# Shaping a minibinder against a DUF4391 domain-containing protein

The target is a DUF4391 domain-containing protein.

Target sequence: MSFGLPPSTEVSRQLPKKAIIERFGLSGKERTKFDSTIHRITISNEVSPRTVNIPEGKDVKSIFVLKVELQDEDYDEKVISLLLRLIEQNMVLVLESGARYRPIAFREVLIQGDWTQDLDLHLNGLDMDDVWEDLIKQVGNIVVEEGNDLDSQIAIDEECRKLDSQIEKLRKKMSSEKQPRRKRELYSQLKELESKRASIRIGDDVSCV

Starting binder sequence: MTKAEIQARLDRYFDGIFEAIGRLDRALDELSGGGDSPEVRAAKRAIMMLFRKALSVYIREAARISRLPDDDDDDDD

Structure prediction before any mutation:
Amino acid sequence: MSFGLPPSTEVSRQLPKKAIIERFGLSGKERTKFDSTIHRITISNEVSPRTVNIPEGKDVKSIFVLKVELQDEDYDEKVISLLLRLIEQNMVLVLESGARYRPIAFREVLIQGDWTQDLDLHLNGLDMDDVWEDLIKQVGNIVVEEGNDLDSQIAIDEECRKLDSQIEKLRKKMSSEKQPRRKRELYSQLKELESKRASIRIGDDVSCV
Amino acid sequence: MTKAEIQARLDRYFDGIFEAIGRLDRALDELSGGGDSPEVRAAKRAIMMLFRKALSVYIREAARISRLPDDDDDDDD
């Protein structure tokens, strides 16, 4: 499976998981977690001027796609982040669990796409710098709002995600809290977070209601 | 030399390199007594960077080798 990428980009070669886990000084806990999370890593594709008719960028020379076969769909993000940081290449991970795929990239933060049965990545741009930024947008379903660049938009989206998570946790705590005074304290904290969240402009359809 | 032989040589060389980096990391732990001084932390970061560079070179070379033709002794003459 080429994930929608041109056949000329295919590599299809297994990366030696042993070299990552057993040979480099991960802690015993990290090693166990890595091995229990990841079954197999395959170098799926290389996107570069040598494999497609797209000139090299100023910063980005090539992009690799690695297929990561998971032991379990419920994975530890820390293991995935570790893998992304171990390789000095612009890289998209494609997590595989059963017949479903999830694209992952790292740009300041972990960017996780949706699980899908039909992952279809496109190469758009005039050079490899453009292609790389566009791939990141595809992975994270990122819409760069007017006045922002990719990095500022990623930061805004991450802040929104964190606030939404905090709000949901507070709502759950408040709904299970039986003491009226504590419930009112949680409600006050919830309203503060909701106000902060509402002050952030978002480019998705939910924000336009 | 066949594509498969080139790939096997690549794998053998880089397995040795990764093992050597791992031995260096373990030796640092032994010499420092598991210490966490600024010097030890800096050395650990340097070893991690060496591993990252070696792994990145491996991936790039594996991809390059994968694009080599499967050379076949059956010529058309």

Every structure and outcome here comes from computational prediction, with no laboratory measurement behind it.

## The hydrophobic face and its polar edges

Does the binder mutant Q7M+I59V help or harm binding? It is predicted to harm it. On the binder's first helix, Q7 hydrogen-bonds to target R13, whereas methionine only rests against it. On the second helix, V59 keeps the isoleucine's contacts with target L15, I43 and F64 and adds I87. Binder Y58 picks up a hydrogen bond to R13, while binder S66 leaves target V11. The lost bond at position 7 may matter, but we cannot separate the two mutations. The starting design remains our baseline, the best design so far.

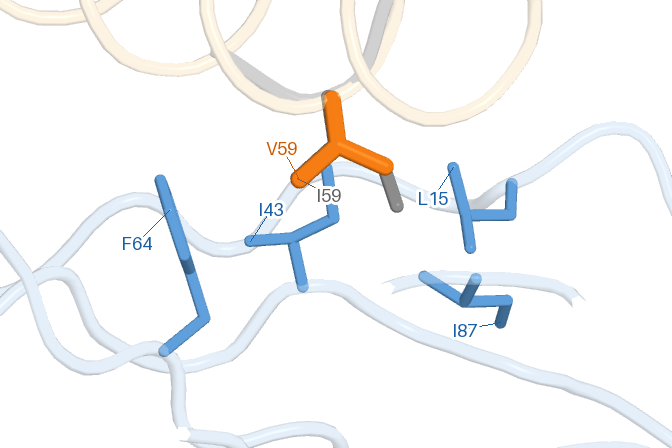
I59V is shown with target L15, I43, F64 and I87, with the old side chain gray, the new one orange and the target's residues blue. The close-ups each come from a single predicted structure, whose polar contacts are dashed; the description keeps to bonds found in a majority of the models.

Does R52I+K53R damage the interface? Yes, predicted binding suffers. Binder R52, on the second helix, donates a hydrogen bond to the backbone of target R85 and leans on L86. Isoleucine still meets L86, but its side chain has no donor. Next door, K53 only grazes target E88, and arginine there finds no lasting partner. The missing backbone bond is the likelier cause, and we keep neither mutation.

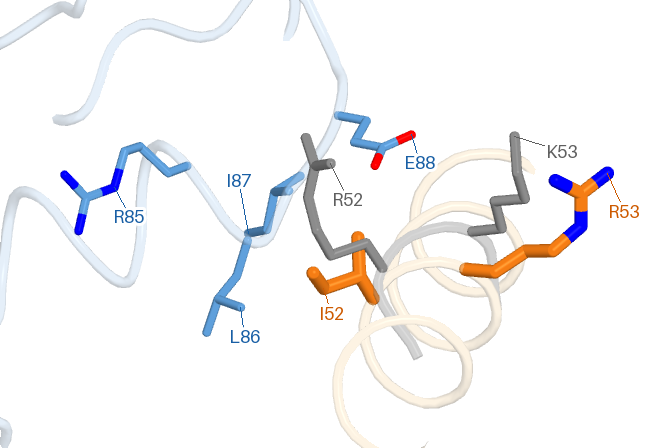
R52I+K53R is shown beside target R85, L86, I87 and E88.

How should we characterise Q7M+F18Y+F51Y+I59L? Modelled binding is severely impaired. M7 again gives up the hydrogen bond to target R13, while Y18 stays against target A19 and R23. Binder F51 sits among target I20, F24 and L86; tyrosine bonds to the R23 backbone and keeps F24, but leaves the other two. L59 loses target L15. Binder M48 also parts from target L86, and binder A63 from target F64. This widespread loss of nonpolar contact plausibly explains the drop, and the baseline stands.

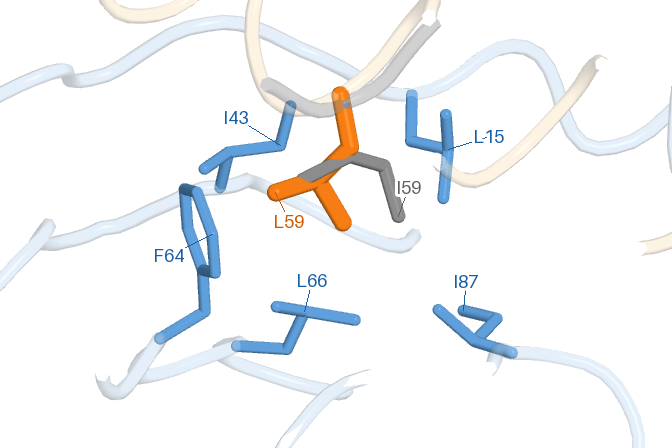
I59L is shown among target L15, I43, F64, L66 and I87.

Does F18L+S56G cost us anything? No, it gains predicted binding. Leucine at binder position 18 keeps target A19 and R23 and also reaches F24, while nearby binder F14 settles against target P16. On the second helix, glycine removes the serine side chain that lay against target E88, leaving only a faint contact. Smaller residues may let the helices seat more closely, though neither mutation is tested alone. Both enter the baseline.

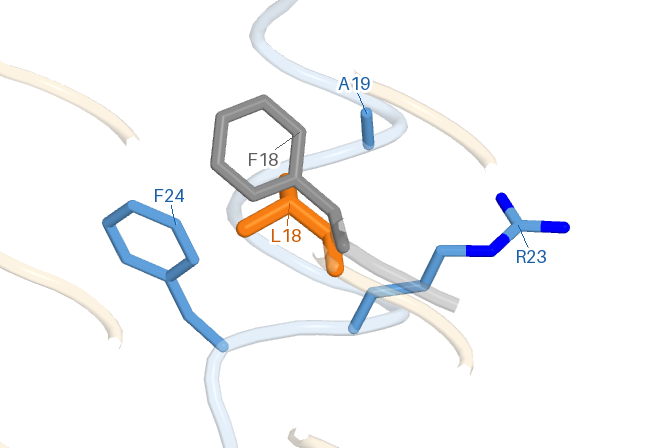
F18L is shown with target A19, R23 and F24.

Should we expect A62D+R64W to enhance or reduce affinity? It is expected to reduce it sharply. Both positions lie late in the second helix, where A62 brushes target R13 and I43, and R64 brushes target R50. The mutant cannot be placed reliably on the target, so there are no new contacts to read. A carboxylate near nonpolar I43 could be costly, as could a bulky tryptophan, but these are guesses. We keep the baseline.

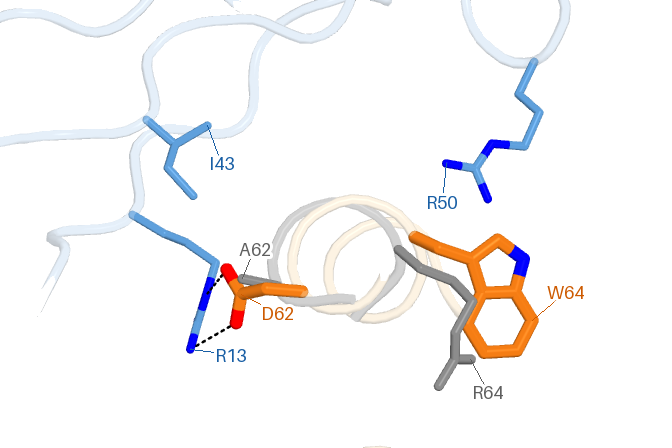
A62D+R64W is shown near target R13, I43 and R50.

## The second helix along target L86 and F64

Would the binder bind better or worse after M48F+L55T? Neither, as predicted binding is similar. F48 retains methionine's contact with target L86 and adds R85. Binder L55 lies against target L15 and F24, whereas the smaller threonine meets I87. Binder R52 gains both a salt bridge and a backbone-to-backbone hydrogen bond with target E88. In exchange, binder R60 loses its bridge to E88, and binder I59 loses target M91. The changes appear to cancel, and the baseline is unchanged.

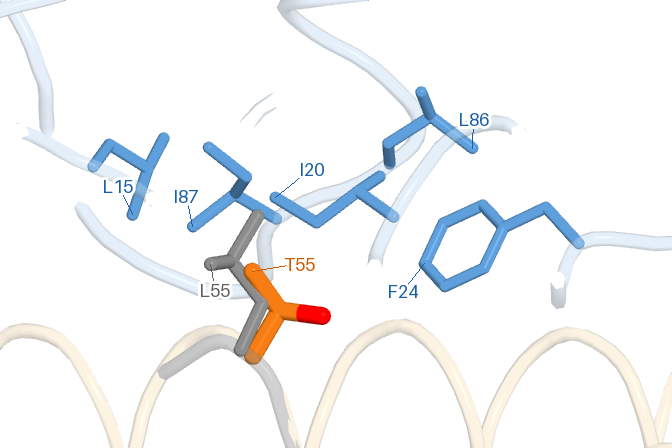
L55T is shown with target L15, I20, F24, L86 and I87.

Plainly, does E19D+I59V help or harm? It harms computed binding. Binder E19 rests on target R23, and the shorter aspartate makes no sustained contact. V59 keeps target I43 and F64 but trades L66 and M91 for L15. Target E88 again gains bonds from the middle of the helix, here binder R52 and K53, and loses binder R60. Binder L18 also slips off target F24. Shortening both side chains may leave the fit too loose in this setting, and the mutant is set aside.

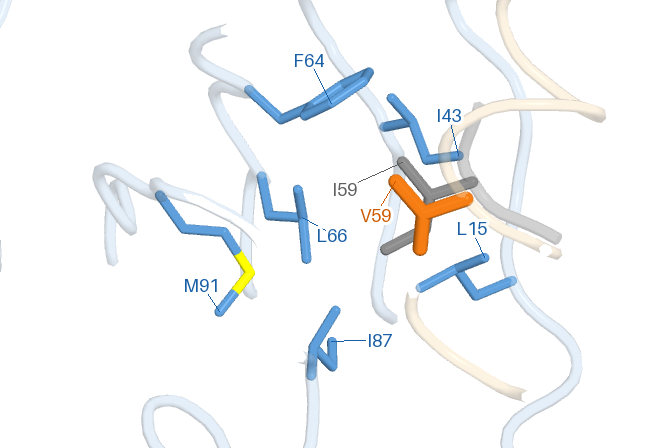
I59V is shown among target L15, I43, F64, L66, I87 and M91.

Does combining those two pairs, as E19D+M48F+L55T+I59V, damage the interface? No, it is predicted to benefit binding. D19 hardly reaches target R23, but F48 now lies against target F24 and R85. T55 contacts target I20 and I87 and hydrogen-bonds to the L86 backbone, which leucine's side chain cannot do. V59 meets target I43, F64 and Q89. Binder R52 and K53 both form salt bridges with target E88 in place of binder R60, and R52 adds the backbone bond.

A neutral pair and a harmful pair thus give a gain together. Perhaps smaller side chains at both 55 and 59 let the helix settle against the target's I87 to Q89 loop. All four mutations join the baseline.

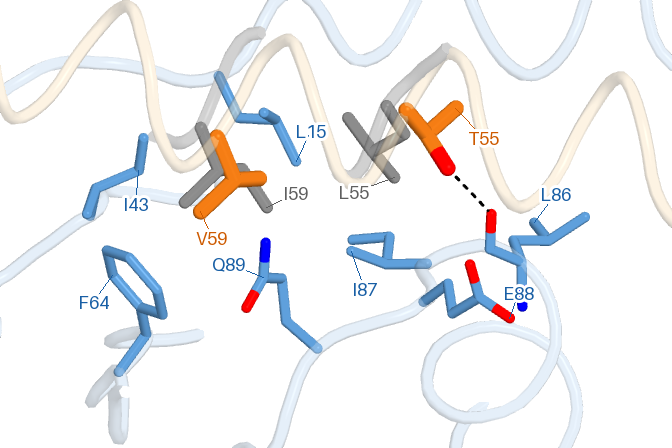
L55T+I59V is shown with target L15, I43, F64 and the stretch from L86 to Q89.

What is the binding outcome of R60F+S66D? Predicted binding is essentially unchanged. F60 keeps arginine's contact with target F64, lies against target R50 and bonds to it through its own backbone. Where S66 only skimmed target V11, aspartate contacts V11 and S12 and bonds to the S12 backbone. However, binder T55 loses target I20, and binder A63 loses target E46. New contacts need not add up to a better design, and we carry neither mutation forward.

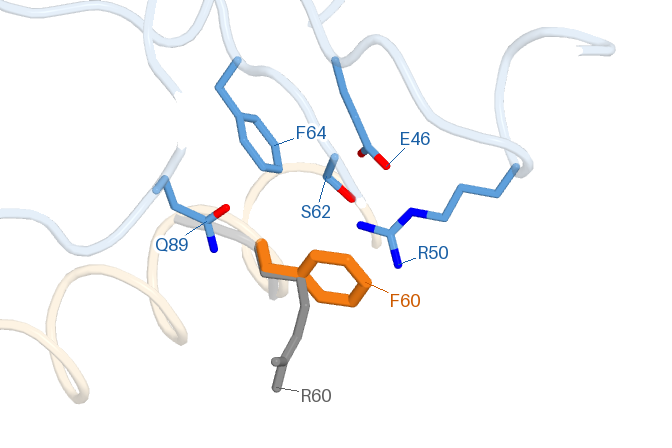
R60F is shown with target E46, R50, S62, F64 and Q89.

## The outer surface and the centre of the interface

Is there a price for R26A+D36N? No, modelled binding holds. Binder R26 is in the first helix and D36 is in a loop, and neither position engages the target consistently before or after. Removing these charges presumably matters little because they have no partner across the interface. The baseline stays as it is.

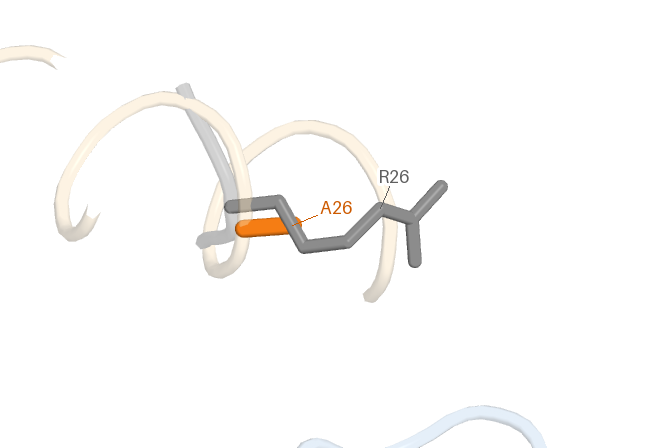
R26A is shown with no target residue close enough to draw.

Is R52L+V59Q expected to raise or lower affinity? It is expected to lower it greatly. By now binder R52 touches target R85, L86 and E88, with hydrogen bonds to the backbone and a salt bridge, while V59 sits on nonpolar target I43 and F64. The mutant docks differently: L52 moves onto I43 and F64 and bonds through its backbone to target R13, and Q59 bonds to the backbone of target Q14. Swapping polar and nonpolar character at both sites probably undermines the original arrangement, so the baseline stands.

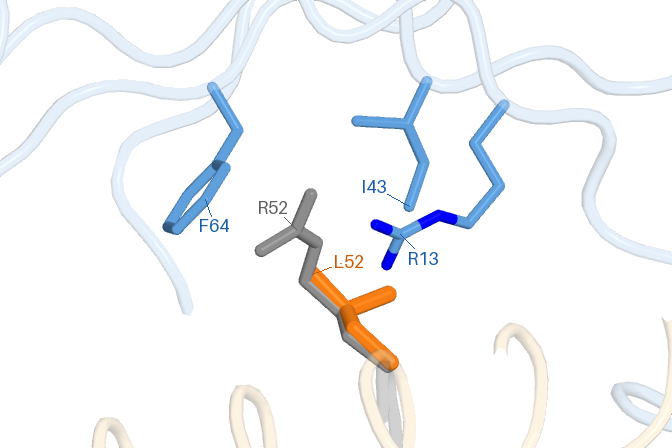
R52L is shown with target R13, I43 and F64, with the old binder laid onto the new pose.

Will binding be better or worse with F51V+A63R? Far worse, by prediction. In the baseline, binder F51 spans target I20, R23, F24 and L86, and A63 fits against target V11 and E46. No trustworthy arrangement emerges for the mutant. Valine may be too short to reach F24, and arginine may crowd a site that suits a methyl group, even with acidic E46 nearby. Either could be responsible, and neither is kept.

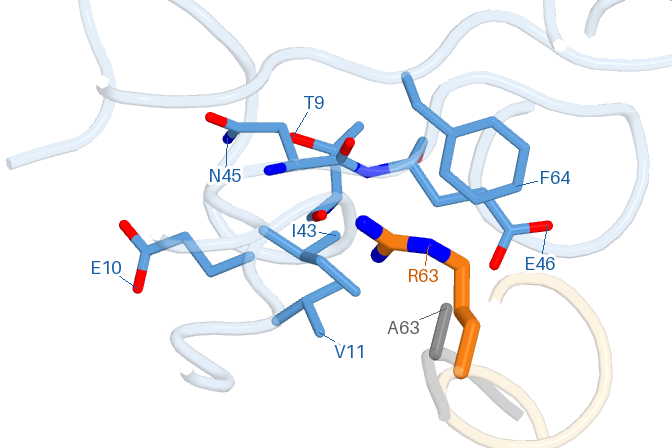
A63R is shown near target V11, I43, N45, E46 and F64, with the mutant laid onto the earlier design's pose.

Does R52Y+K53F+T55Q+G56K help the binder or harm it? It does great harm to predicted binding. These binder positions all face the target's R85 to Q89 stretch: R52 and K53 pair with E88, T55 bonds to the L86 backbone, and the G56 backbone bonds to Q89. The mutant's placement is too uncertain to interpret. Still, aromatic rings cannot replace salt bridges, and larger residues at 55 and 56 may push the helix away. We stay with the baseline.

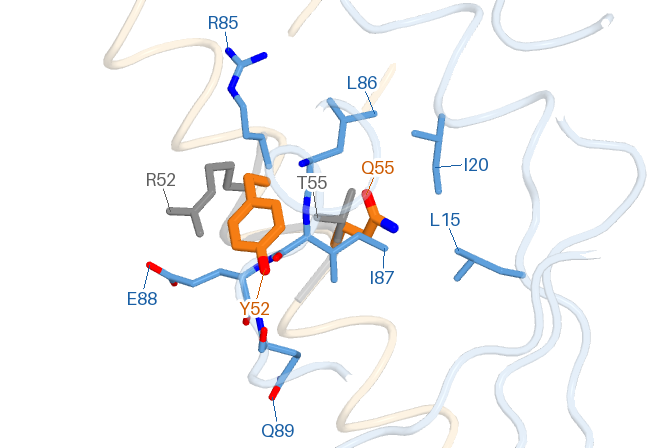
R52Y+T55Q is shown with target L15, I20 and R85 through Q89, with the mutant laid onto the earlier design's pose.

Would R52L+R60F weaken the interface? Yes, computed binding suffers badly. The binder shifts to another pose, where L52 touches target I43 in place of the arginine's network around E88. Position 60, formerly against target F64, has no stable partner. Since R60F is tolerated alongside S66D, and every mutant replacing R52 fares worse, suspicion falls mainly on R52L. Both arginines remain in the baseline.

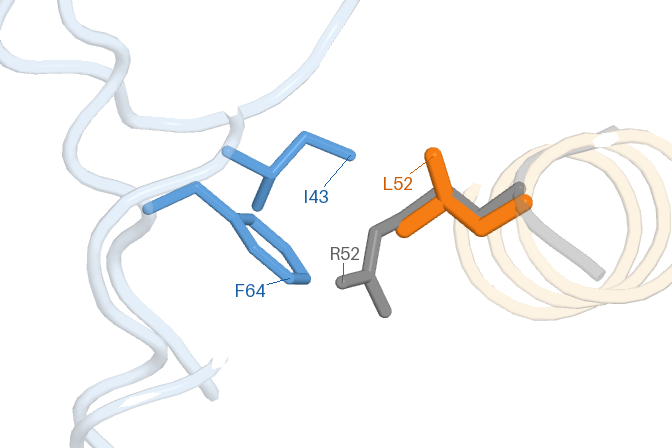
R52L is shown with target I43 and F64, with the old binder laid onto the new pose.

## Around target R13 and R23

How would you describe the effect of Q7D+S66F? Predicted binding stays about level. In this baseline, binder Q7 simply rests on target R13, and aspartate turns that contact into a salt bridge. F66 covers target V11 and S12, where serine had only a glancing contact with V11. Binder Y58 gains a hydrogen bond to R13, while binder T55 loses target I20. The contacts look favorable overall and do not explain the lack of gain. The baseline is retained.

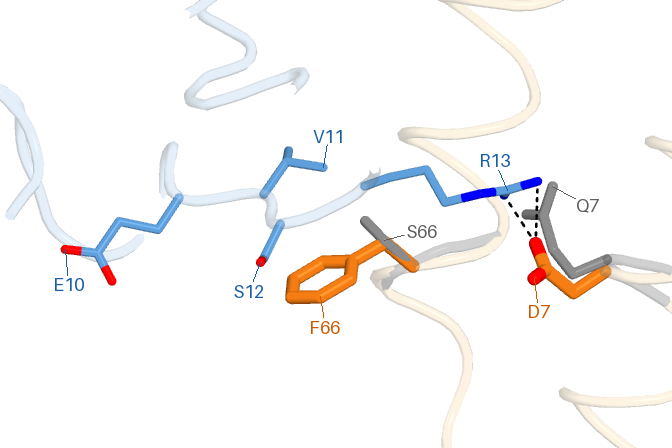
Q7D+S66F is shown with target E10, V11, S12 and R13.

Do we lose anything with I17T+F51K+S66D? No, binding is predicted to hold. Binder position 17 has no regular target contact as either residue. K51 gives up the ring's contacts with target I20, R23 and L86, but lies along F24 and bonds to its backbone, as lysine's long hydrocarbon stem and charged tip allow. D66 bonds to the backbone of target S12 and forms a salt bridge with R13. These polar gains may offset the lost packing, and the baseline does not change.

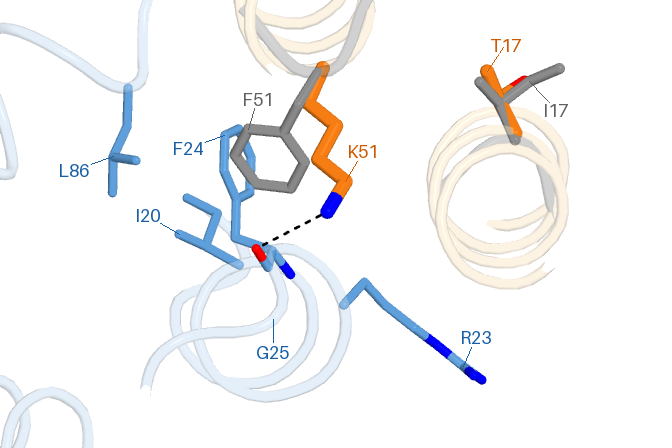
I17T+F51K is shown with target I20, R23, F24, G25 and L86.

Is D15V+F51K+D70V likely to enhance affinity or reduce it? It is expected to enhance it. Binder D15 forms a salt bridge with target R23, whereas valine only skims A19 and R23. K51 leaves target I20 and L86, stays against R23 and F24, and bonds to the R23 backbone. Binder F48 trades target R85 for L86, and binder V59 gains target L15. Position 70, in a binder loop, makes no persistent contact either way.

The lysine's backbone bond may contribute, but F51K also appears in the preceding neutral mutant, and tyrosine bonds to the same backbone in a much poorer one. The contacts therefore do not fully explain the gain. All three mutations enter the baseline.

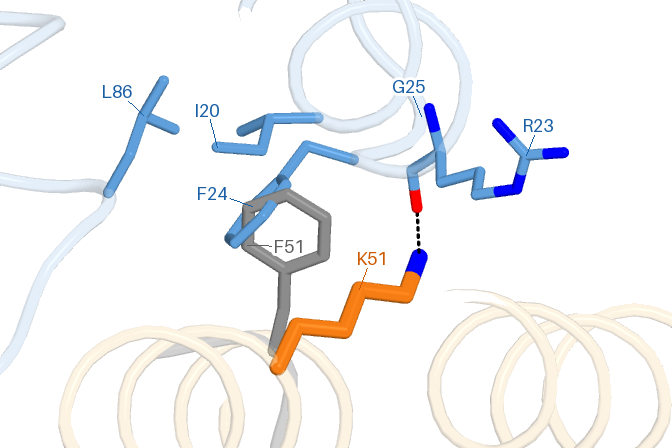
F51K is shown with target I20, R23, F24, G25 and L86.

Does the binder fare better or worse after Q7M+V15E+K51M+E61V? Worse, according to the prediction. M51 still lies against target R23 and F24 but cannot make lysine's hydrogen bond. M7 stays on target R13 and adds a bond through its own backbone, E15 meets target A19 and R23 more fully than valine, and position 61 remains unengaged. Binder R60 gains bonds to target E88 and Q89, but binder G56 loses its bond to Q89, and binder V59 loses target L15 and I87. The losses may outweigh the gains, though no single mutation can be blamed. We keep the baseline.

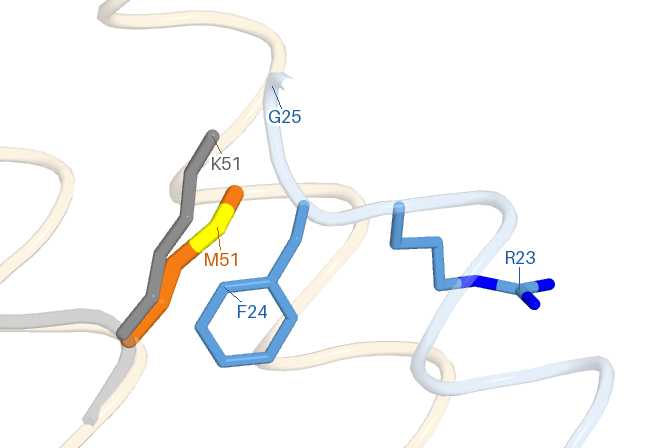
K51M is shown with target R23, F24 and G25.

## The whole interface

The best design carries D15V+F18L+E19D+M48F+F51K+L55T+S56G+I59V+D70V. It is predicted to bind far better than the starting design, and its interface is modelled with confidence.

Final binder sequence: MTKAEIQARLDRYFVGILDAIGRLDRALDELSGGGDSPEVRAAKRAIFMLKRKATGVYVREAARISRLPVDDDDDDD

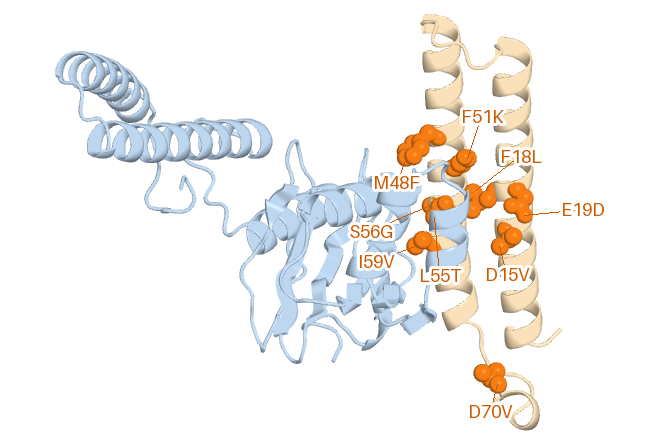
The whole final complex is shown with the target pale blue, the binder pale orange and the side chains that differ from the start as orange spheres.

So what does this target want from a binder? The predictions favor a second helix held close to target R85 through Q89. Arginine at binder position 52 has the strongest support, bonding to the target backbone and sharing E88 with binder K53. Compact residues follow: threonine at 55 against target I87, glycine at 56 beside Q89, and valine at 59 on L15, I43 and F64. Phenylalanine at 48 covers target F24 and L86. Binder F48, T55 and V59 bring a gain only as a group, together with D19.

Around target R23 and F24, the favored design has leucine at 18, aspartate at 19 to form a salt bridge with R23, and lysine at 51 to supply both packing and a hydrogen bond. Binder D11 pairs with target R13, binder R67 pairs with target E46, and binder F14 and Y58 lie against target P16, although no mutant tests those positions. Binder positions 26, 36 and 66 appear tolerant.

The predictions argue most clearly against replacing binder R52. They also disfavor mutants that put glutamine at 59, long side chains at 55 and 56, or the tested charged or bulky replacements at 62 to 64, as well as every mutant with methionine at 7. Each of those changes comes with others, so these cautions apply most firmly to the combinations tried.